The binder covers a largely helical surface of a bacterial DUF86 domain-containing protein, where nonpolar side chains lie among acidic and basic ones. All structures and outcomes described here are a model's predictions, plausible but untested by experiment.

Target sequence: MPHREWRIRIEDILNAIERTKRHINGLSEDQFSKDEKTIDAVIHTFAIIGEAASCVPREIQKKHPTIPWLEMTDMRNFIIHEYFGVSTRVLWKTIHDDLPMAVPLLKELLK

Starting minibinder sequence: DERASRALFRMAFRLILGSVVRDDDEEFERAMEEFERVIEQITDAEEQRRAFRALMRFAKRRRARRR

Modelled complex:
């Protein structure tokens, strides 16, 4: 796989993170938990993140072993197959506690 | 970079857990809090792998019970 093609997958992850921030912009946790359309949009952006990670070739994944590629793939598989959806409290915590911290590593990969 | 790597791991961990835990189930609420405490304290890759395997066993059992 060409070096530049897998970088598109990293760009997809970064773009999905930015979309998630835009989706929740201006909402409180209580407002978010009642906003079914926004919840669905956020779940979709997390699915994009996991799908993009799964598309990075194994040889590239092995060169970046600190990134949890398989865990992100498993994440996508779990969240897209749930009939009852994902806990809104967990979505909110993930968006605020985890996503901002992930951005610098992903940007470093693109250099 | 360890911070960013741990953040991606926590993201994946929490979302898998959140997909099988219902907000109105007290037993699962306790399990969720326990798993969250574990991931906040993880310091190395071996601990990460062990915790993730435990999560996957739990999550697969919960999915089977729901269906």
């Amino acid at each position: 796989m060409p070096h530049r093609e897998w970088r598109i997958r990293i760009e997809d992850i970064l773009n999905a993170i930015e979309r998630t921030k835009r989706h929740i912009n201006g909402l409180s946790e209580d407002q978010f938990s009642k906003d079914e359309k926004t919840i669905d949009a956020v779940i979709h952006t997390f699915a994009i993140i996991g799908e993009a990670a799964s598309c990075v070739p194994r040889e590239i994944q092995k060169k970046h072993p600190t990134i949890p590629w398989l865990e992100m793939t498993d994440m996508r598989n779990f969240i897209i197959h749930e009939y009852f959806g994902v806990s809104t409290r967990v979505l909110w915590k993930t968006i605020h506690d985890d996503l901002p911290m992930a951005v610098p590593l992903l940007k470093e990969l693109l250099k | 970079d360890e911070r960013a790597s741990r953040a991606l791991f926590r993201m994946a961990f929490r979302l898998i857990l959140g997909s099988v835990v219902r907000d109105d189930d007290e037993e699962f609420e306790r399990a969720m809090e326990e798993f969250e405490r574990v991931i906040e304290q993880i310091t190395d890759a071996e601990e990460q792998r062990r915790a993730f395997r435990a999560l996957m066993r739990f999550a697969k059992r919960r999915r089977a019970r729901r269906r």

The first of the binder's three helices supplies most of the interface. Its Leu8, Met11, Leu15 and Ile16 meet a nonpolar stretch that includes the target's Phe46, Met72, Met75 and Phe78, while its Arg10 and Arg14 pair with target Asp98.

## Variant 1: S19K, R67W

With S19K in the first helix and R67W at the C-terminus, predicted affinity falls sharply. Lys19 keeps the serine's contacts with target Ile79 and Glu82, reaches Val86 and hydrogen-bonds to the Glu82 backbone. Trp67 loses the arginine's faint contact with target Phe84. Placing a charge beside nonpolar residues may be costly, but the contacts do not clearly explain the fall.

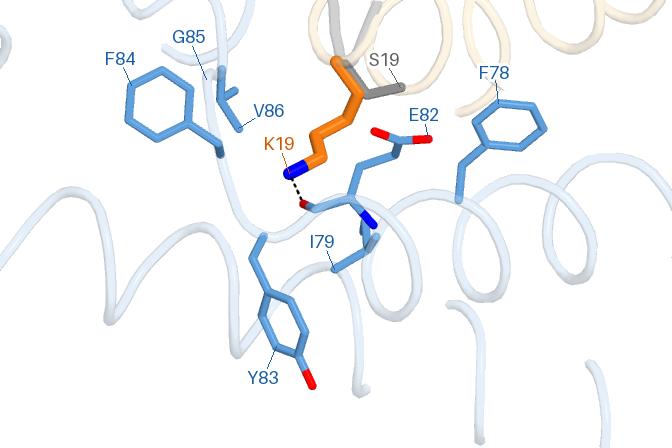
S19K near target Ile79, Glu82 and Val86, with the old side chain gray, the new one orange and target residues blue. In every panel, a dashed line is a polar contact in that particular model; the text follows the consensus of the predictions, so the two can differ.

## Variant 2: L15I, R63A

L15I and R63A together have a positive predicted effect. Ile15 retains the leucine's contacts with target Phe46, Met75 and Thr94 and adds Ile79, so its branching may fit this hydrophobic patch better. In the third helix, Ala63 gives up the arginine's contact and backbone hydrogen bond with target Phe78. Neither substitution can be credited alone, and both enter the working design.

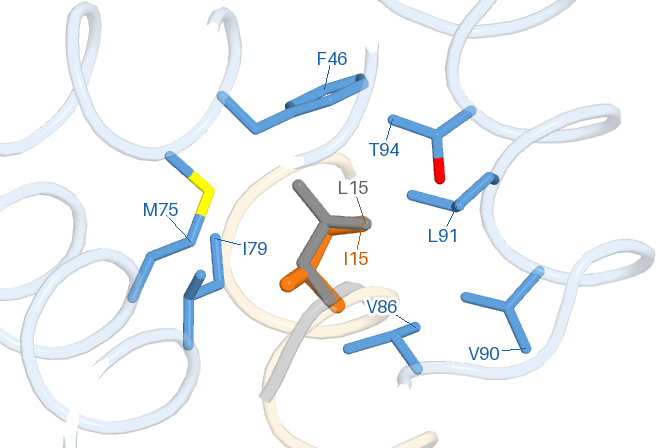
L15I among target Phe46, Met75, Ile79 and Thr94.

## Variant 3: S19M, Q48R

Combining S19M with Q48R leaves predicted affinity essentially unchanged. Where Ser19 now only grazes the target, methionine lies against its Phe78, Ile79, Tyr83 and Val86. Binder Arg48, replacing an unengaged glutamine, forms a salt bridge with target Glu71. Losses elsewhere, including the hydrogen bond from binder Ser5 to target Thr66, may offset these gains. The pair is not adopted.

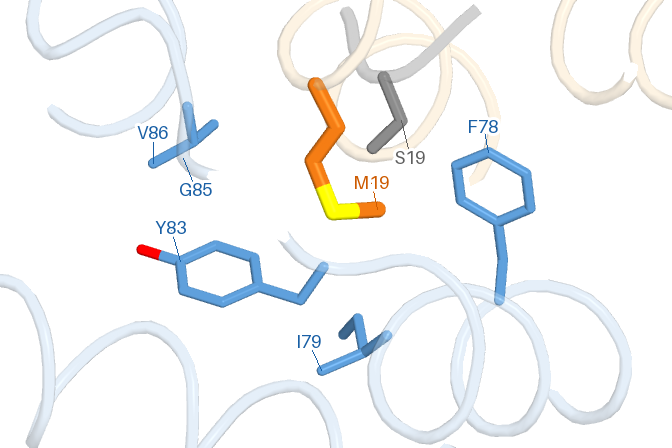
S19M beside target Phe78, Ile79, Tyr83 and Val86.

## Variant 4: S19M, Q48R, M56L

When M56L accompanies S19M and Q48R, predicted affinity rises. Met19 spreads its flexible, nonpolar chain over target Phe78, Ile79, Glu82 and Val86, while binder Arg48 has no lasting partner here. Only M56L separates this variant from the previous one, yet neither methionine nor leucine at that third-helix position steadily touches the target, so direct contacts do not explain the gain. All three substitutions join the working design.

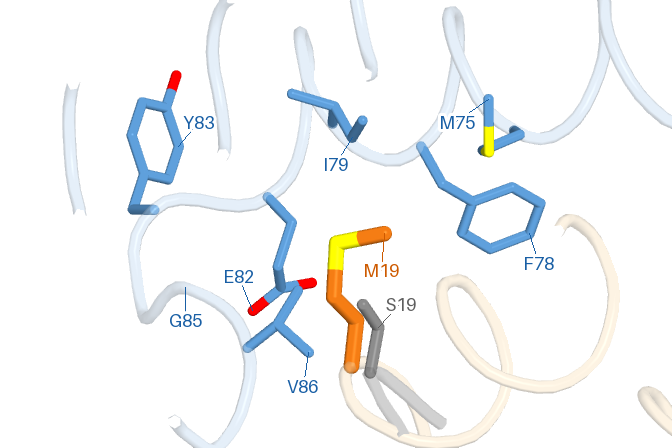
S19M beside target Phe78, Ile79, Glu82 and Val86.

## Variant 5: R10F, R14E

The predicted effect of R10F with R14E is strongly negative. Both arginines form salt bridges with target Asp98, and Arg14 also hydrogen-bonds to target Thr94. The model cannot place the variant reliably. A likely reason is that both positive charges disappear while a negative one arrives near the aspartate.

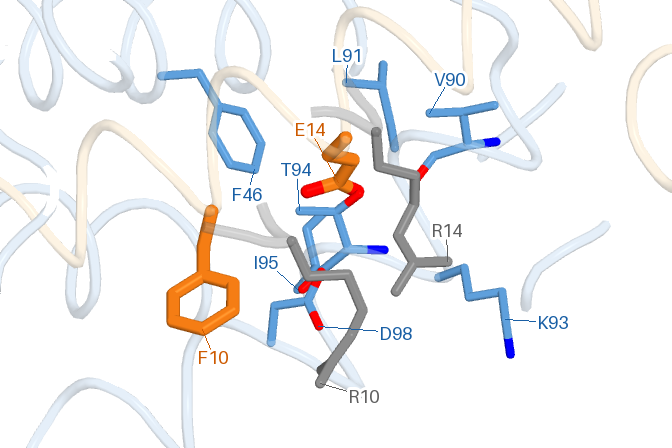
R10F and R14E near target Lys93, Thr94 and Asp98, with the variant laid onto the earlier design's pose.

## Variant 6: I16Q, E29S

A binder carrying I16Q and E29S is much less likely to bind, by the model. Gln16 meets the same target residues as isoleucine, Asp74, Met75 and Phe78. In the second helix, Ser29 hydrogen-bonds to target Arg89, which the glutamate only brushes. The cost may lie in pressing a polar amide against methionine and an aromatic ring, which poorly replace the water it sheds.

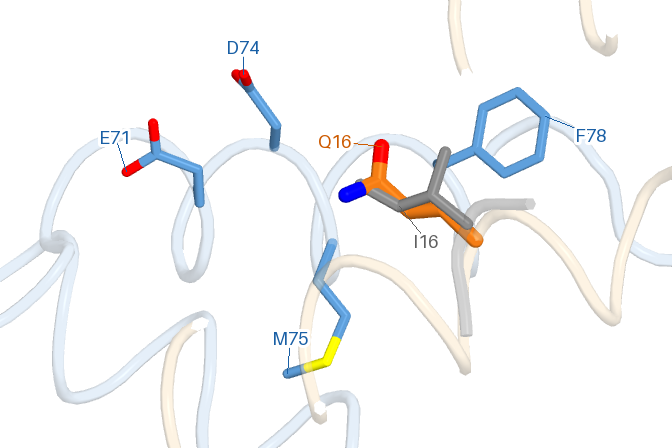
I16Q against target Asp74, Met75 and Phe78.

## Variant 7: R10F, F28G

Pairing R10F with F28G makes predicted affinity fall. Phe10 cannot form the arginine's salt bridge with target Asp98, and Gly28 lacks the ring that rests on target Val90. Glycine may also loosen the binder's second helix. The fall is milder than in variant 5, consistent with a benefit from retaining binder Arg14.

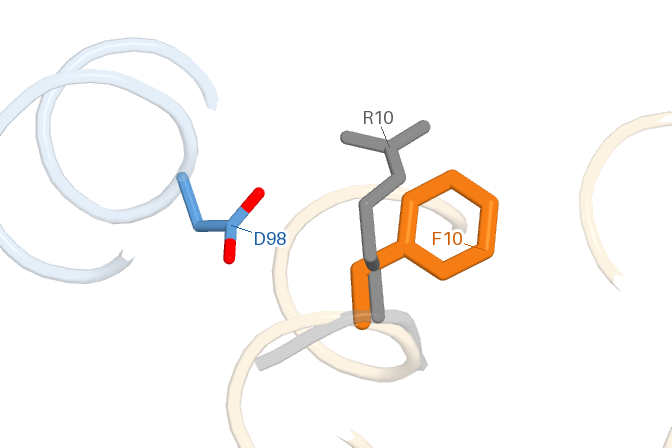
R10F next to target Asp98.

## Variant 8: L8V, A12R

L8V and A12R have a large negative predicted effect. In the working design, Leu8 nestles among target Ile67, Pro68, Met72 and Ala102, and Ala12 sits against target Glu71. No dependable binding arrangement emerges for the variant. Valine may be too short for the leucine's site, and arginine too bulky for the alanine's, despite the nearby acid.

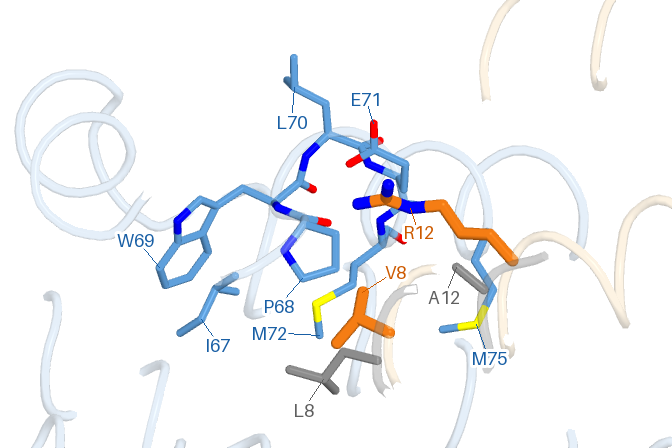
L8V and A12R near target Pro68, Glu71 and Met72, with the variant superimposed on the earlier design's pose.

## Variant 9: R10N, I15N

With two asparagines, R10N and I15N, predicted affinity falls steeply. Asn10 loses the salt bridge to target Asp98. Asn15 stays against target Phe46 and Met75 but no longer reaches Ile79 or Thr94. A small polar group probably suits this oily patch poorly, though the two losses cannot be separated.

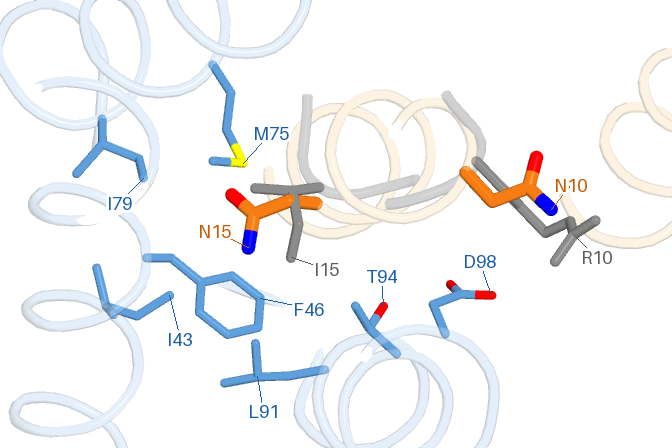
I15N and R10N with target Phe46, Met75, Ile79 and Asp98.

## Variant 10: I16V, M19A

Shortening two side chains through I16V and M19A makes the design less likely to bind, by the model. Each keeps only its contact with target Phe78: Val16 withdraws from target Asp74 and Met75, and Ala19 from target Ile79, Glu82 and Val86. Both remain nonpolar, which suggests that reach matters here as well as hydrophobicity.

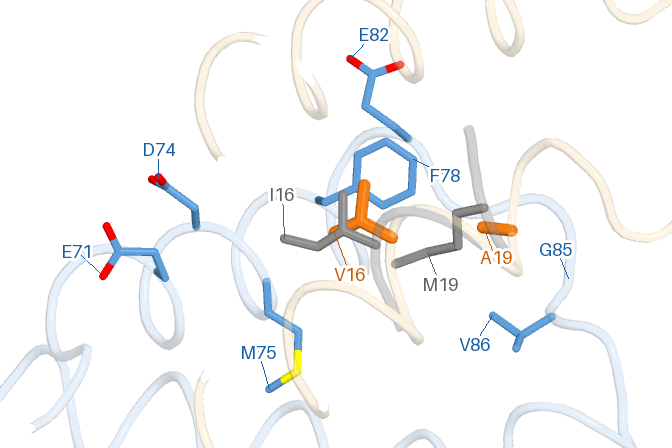
I16V and M19A facing target Asp74, Met75, Phe78 and Val86.

## Variant 11: A4K, L8K, F28I

For A4K, L8K and F28I together, the predicted effect is severely negative. The binder shifts on the target. Lys4 loses the alanine's contact with target Leu105, and Lys8 leaves the leucine's hydrophobic site to skim target Met101. Ile28 still meets target Val90, as phenylalanine does. The cost of burying charged lysines plausibly drives the shift.

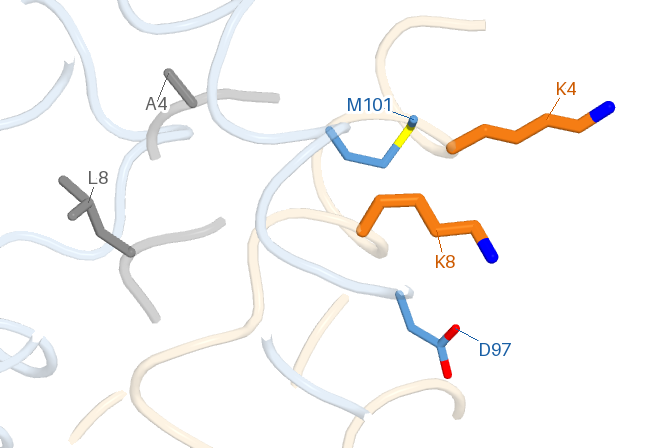
A4K and L8K near target Asp97 and Met101, with the old binder laid onto the new pose.

## Variant 12: R10H, I15V, F52Q

R10H, I15V and F52Q leave the design far less likely to bind, by the model. Its placement is uncertain, so only the old contacts offer clues. Histidine, mostly neutral, would poorly replace arginine at target Asp98, and valine would fill less of the patch around target Phe46. Binder Gln52 also removes the aromatic ring lying against target Glu71.

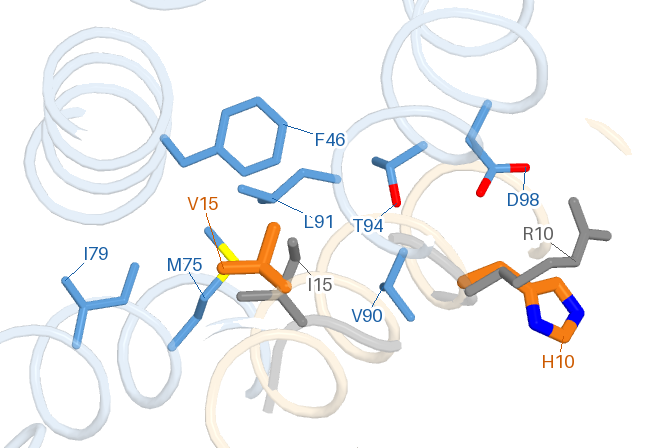
I15V and R10H with target Phe46, Met75, Thr94 and Asp98.

## Variant 13: R14N, F52L

Under R14N and F52L, predicted affinity falls a long way. Asn14 hydrogen-bonds to target Asp98 but loses the arginine's salt bridge and its contacts along target Val90, Lys93 and Thr94. Binder Leu52 scarcely reaches target Glu71, the phenylalanine's partner. A neutral hydrogen bond may be a poor exchange for arginine's charge and length, although F52L could share the cost.

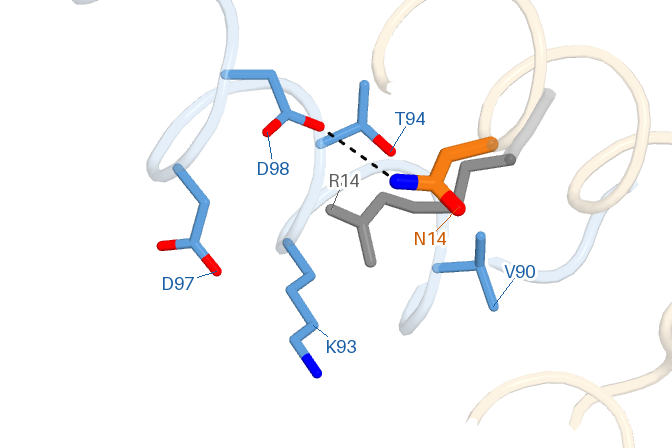
R14N beside target Val90, Lys93, Thr94 and Asp98.

## Variant 14: S5T, R49A

The predicted effect of S5T with R49A is roughly neutral. Thr5 still touches target Thr66, without the serine's hydrogen bond to its backbone. Binder Ala49 remains against target Leu70, and a backbone hydrogen bond replaces the arginine's salt bridge to Glu71. The original polar links appear dispensable or compensated, and the working design stays as it is.

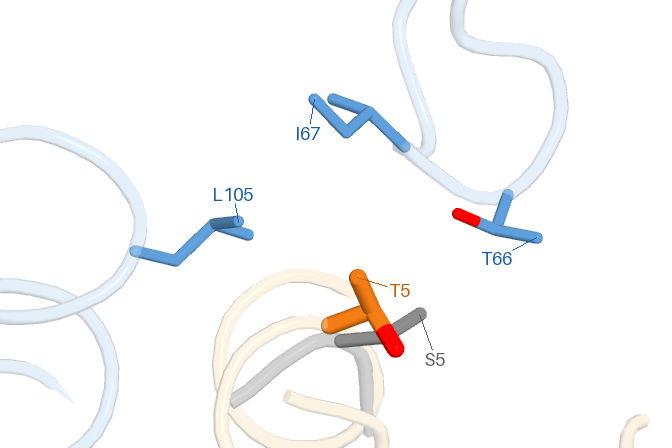
S5T near target Thr66, Ile67 and Leu105.

## Variant 15: A4K, I15H, R22E

Introducing A4K, I15H and R22E brings a large fall in predicted affinity. Lys4 preserves the contact with target Leu105 this time. His15 keeps only target Met75 of the isoleucine's partners, probably because a flat, polar ring fits the patch badly. In the binder's loop, Glu22 loses the arginine's contact and backbone hydrogen bond with target Phe84.

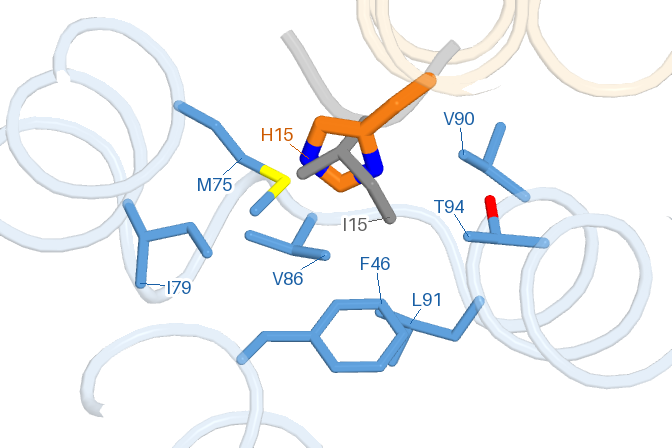
I15H among target Phe46, Met75, Ile79 and Thr94.

## Variant 16: R10K, M11V, R22Q

R10K, M11V and R22Q have a negative predicted effect. Lys10 touches target Asp98 without forming the arginine's salt bridge. Val11 falls short of target Ile49, Met72 and Met75, which methionine reaches, and Gln22 loses the hold on target Phe84. Conserving charge or hydrophobicity may not suffice when a side chain's length and shape change.

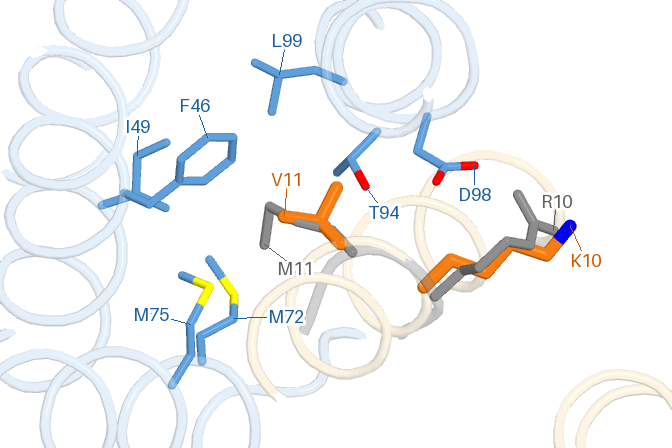
M11V and R10K with target Ile49, Met72, Met75 and Asp98.

## The resulting design

The best design is variant 4, carrying L15I, S19M, Q48R, M56L and R63A. Its interface is modelled with confidence, and its predicted affinity is far above that of the start.

Final sequence: DERASRALFRMAFRIILGMVVRDDDEEFERAMEEFERVIEQITDAEERRRAFRALLRFAKRRAARRR

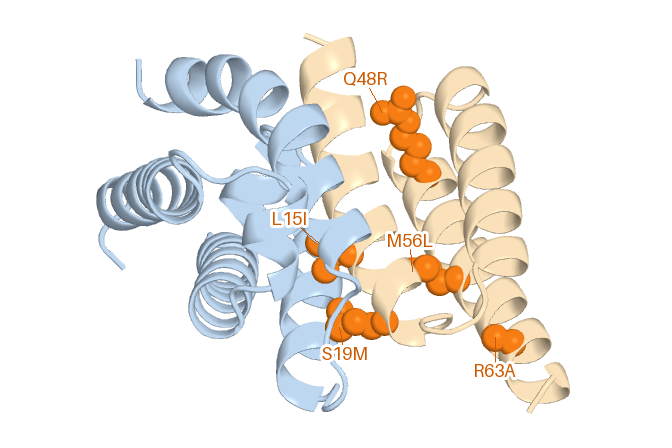
The whole final complex, with the target pale blue, the binder pale orange and side chains that differ from the start as orange spheres.

Because the substitutions come in groups, preferences at single positions are inferences. The predictions favor a first helix with a well-filled hydrophobic face: Leu8 against target Pro68 and Met72, Met11 and Ile15 against target Phe46 and Met75, and Ile16 and Met19 around target Phe78. They also favor arginines at binder positions 10 and 14 to pair with target Asp98, and small residues at positions 4 and 12. The binder's Arg22, Phe28 and Phe52 may lend support, and its Leu56 seems to help indirectly. The changes to avoid are polar or charged groups on the hydrophobic face, shorter side chains at its anchors, and loss of the salt bridges to target Asp98.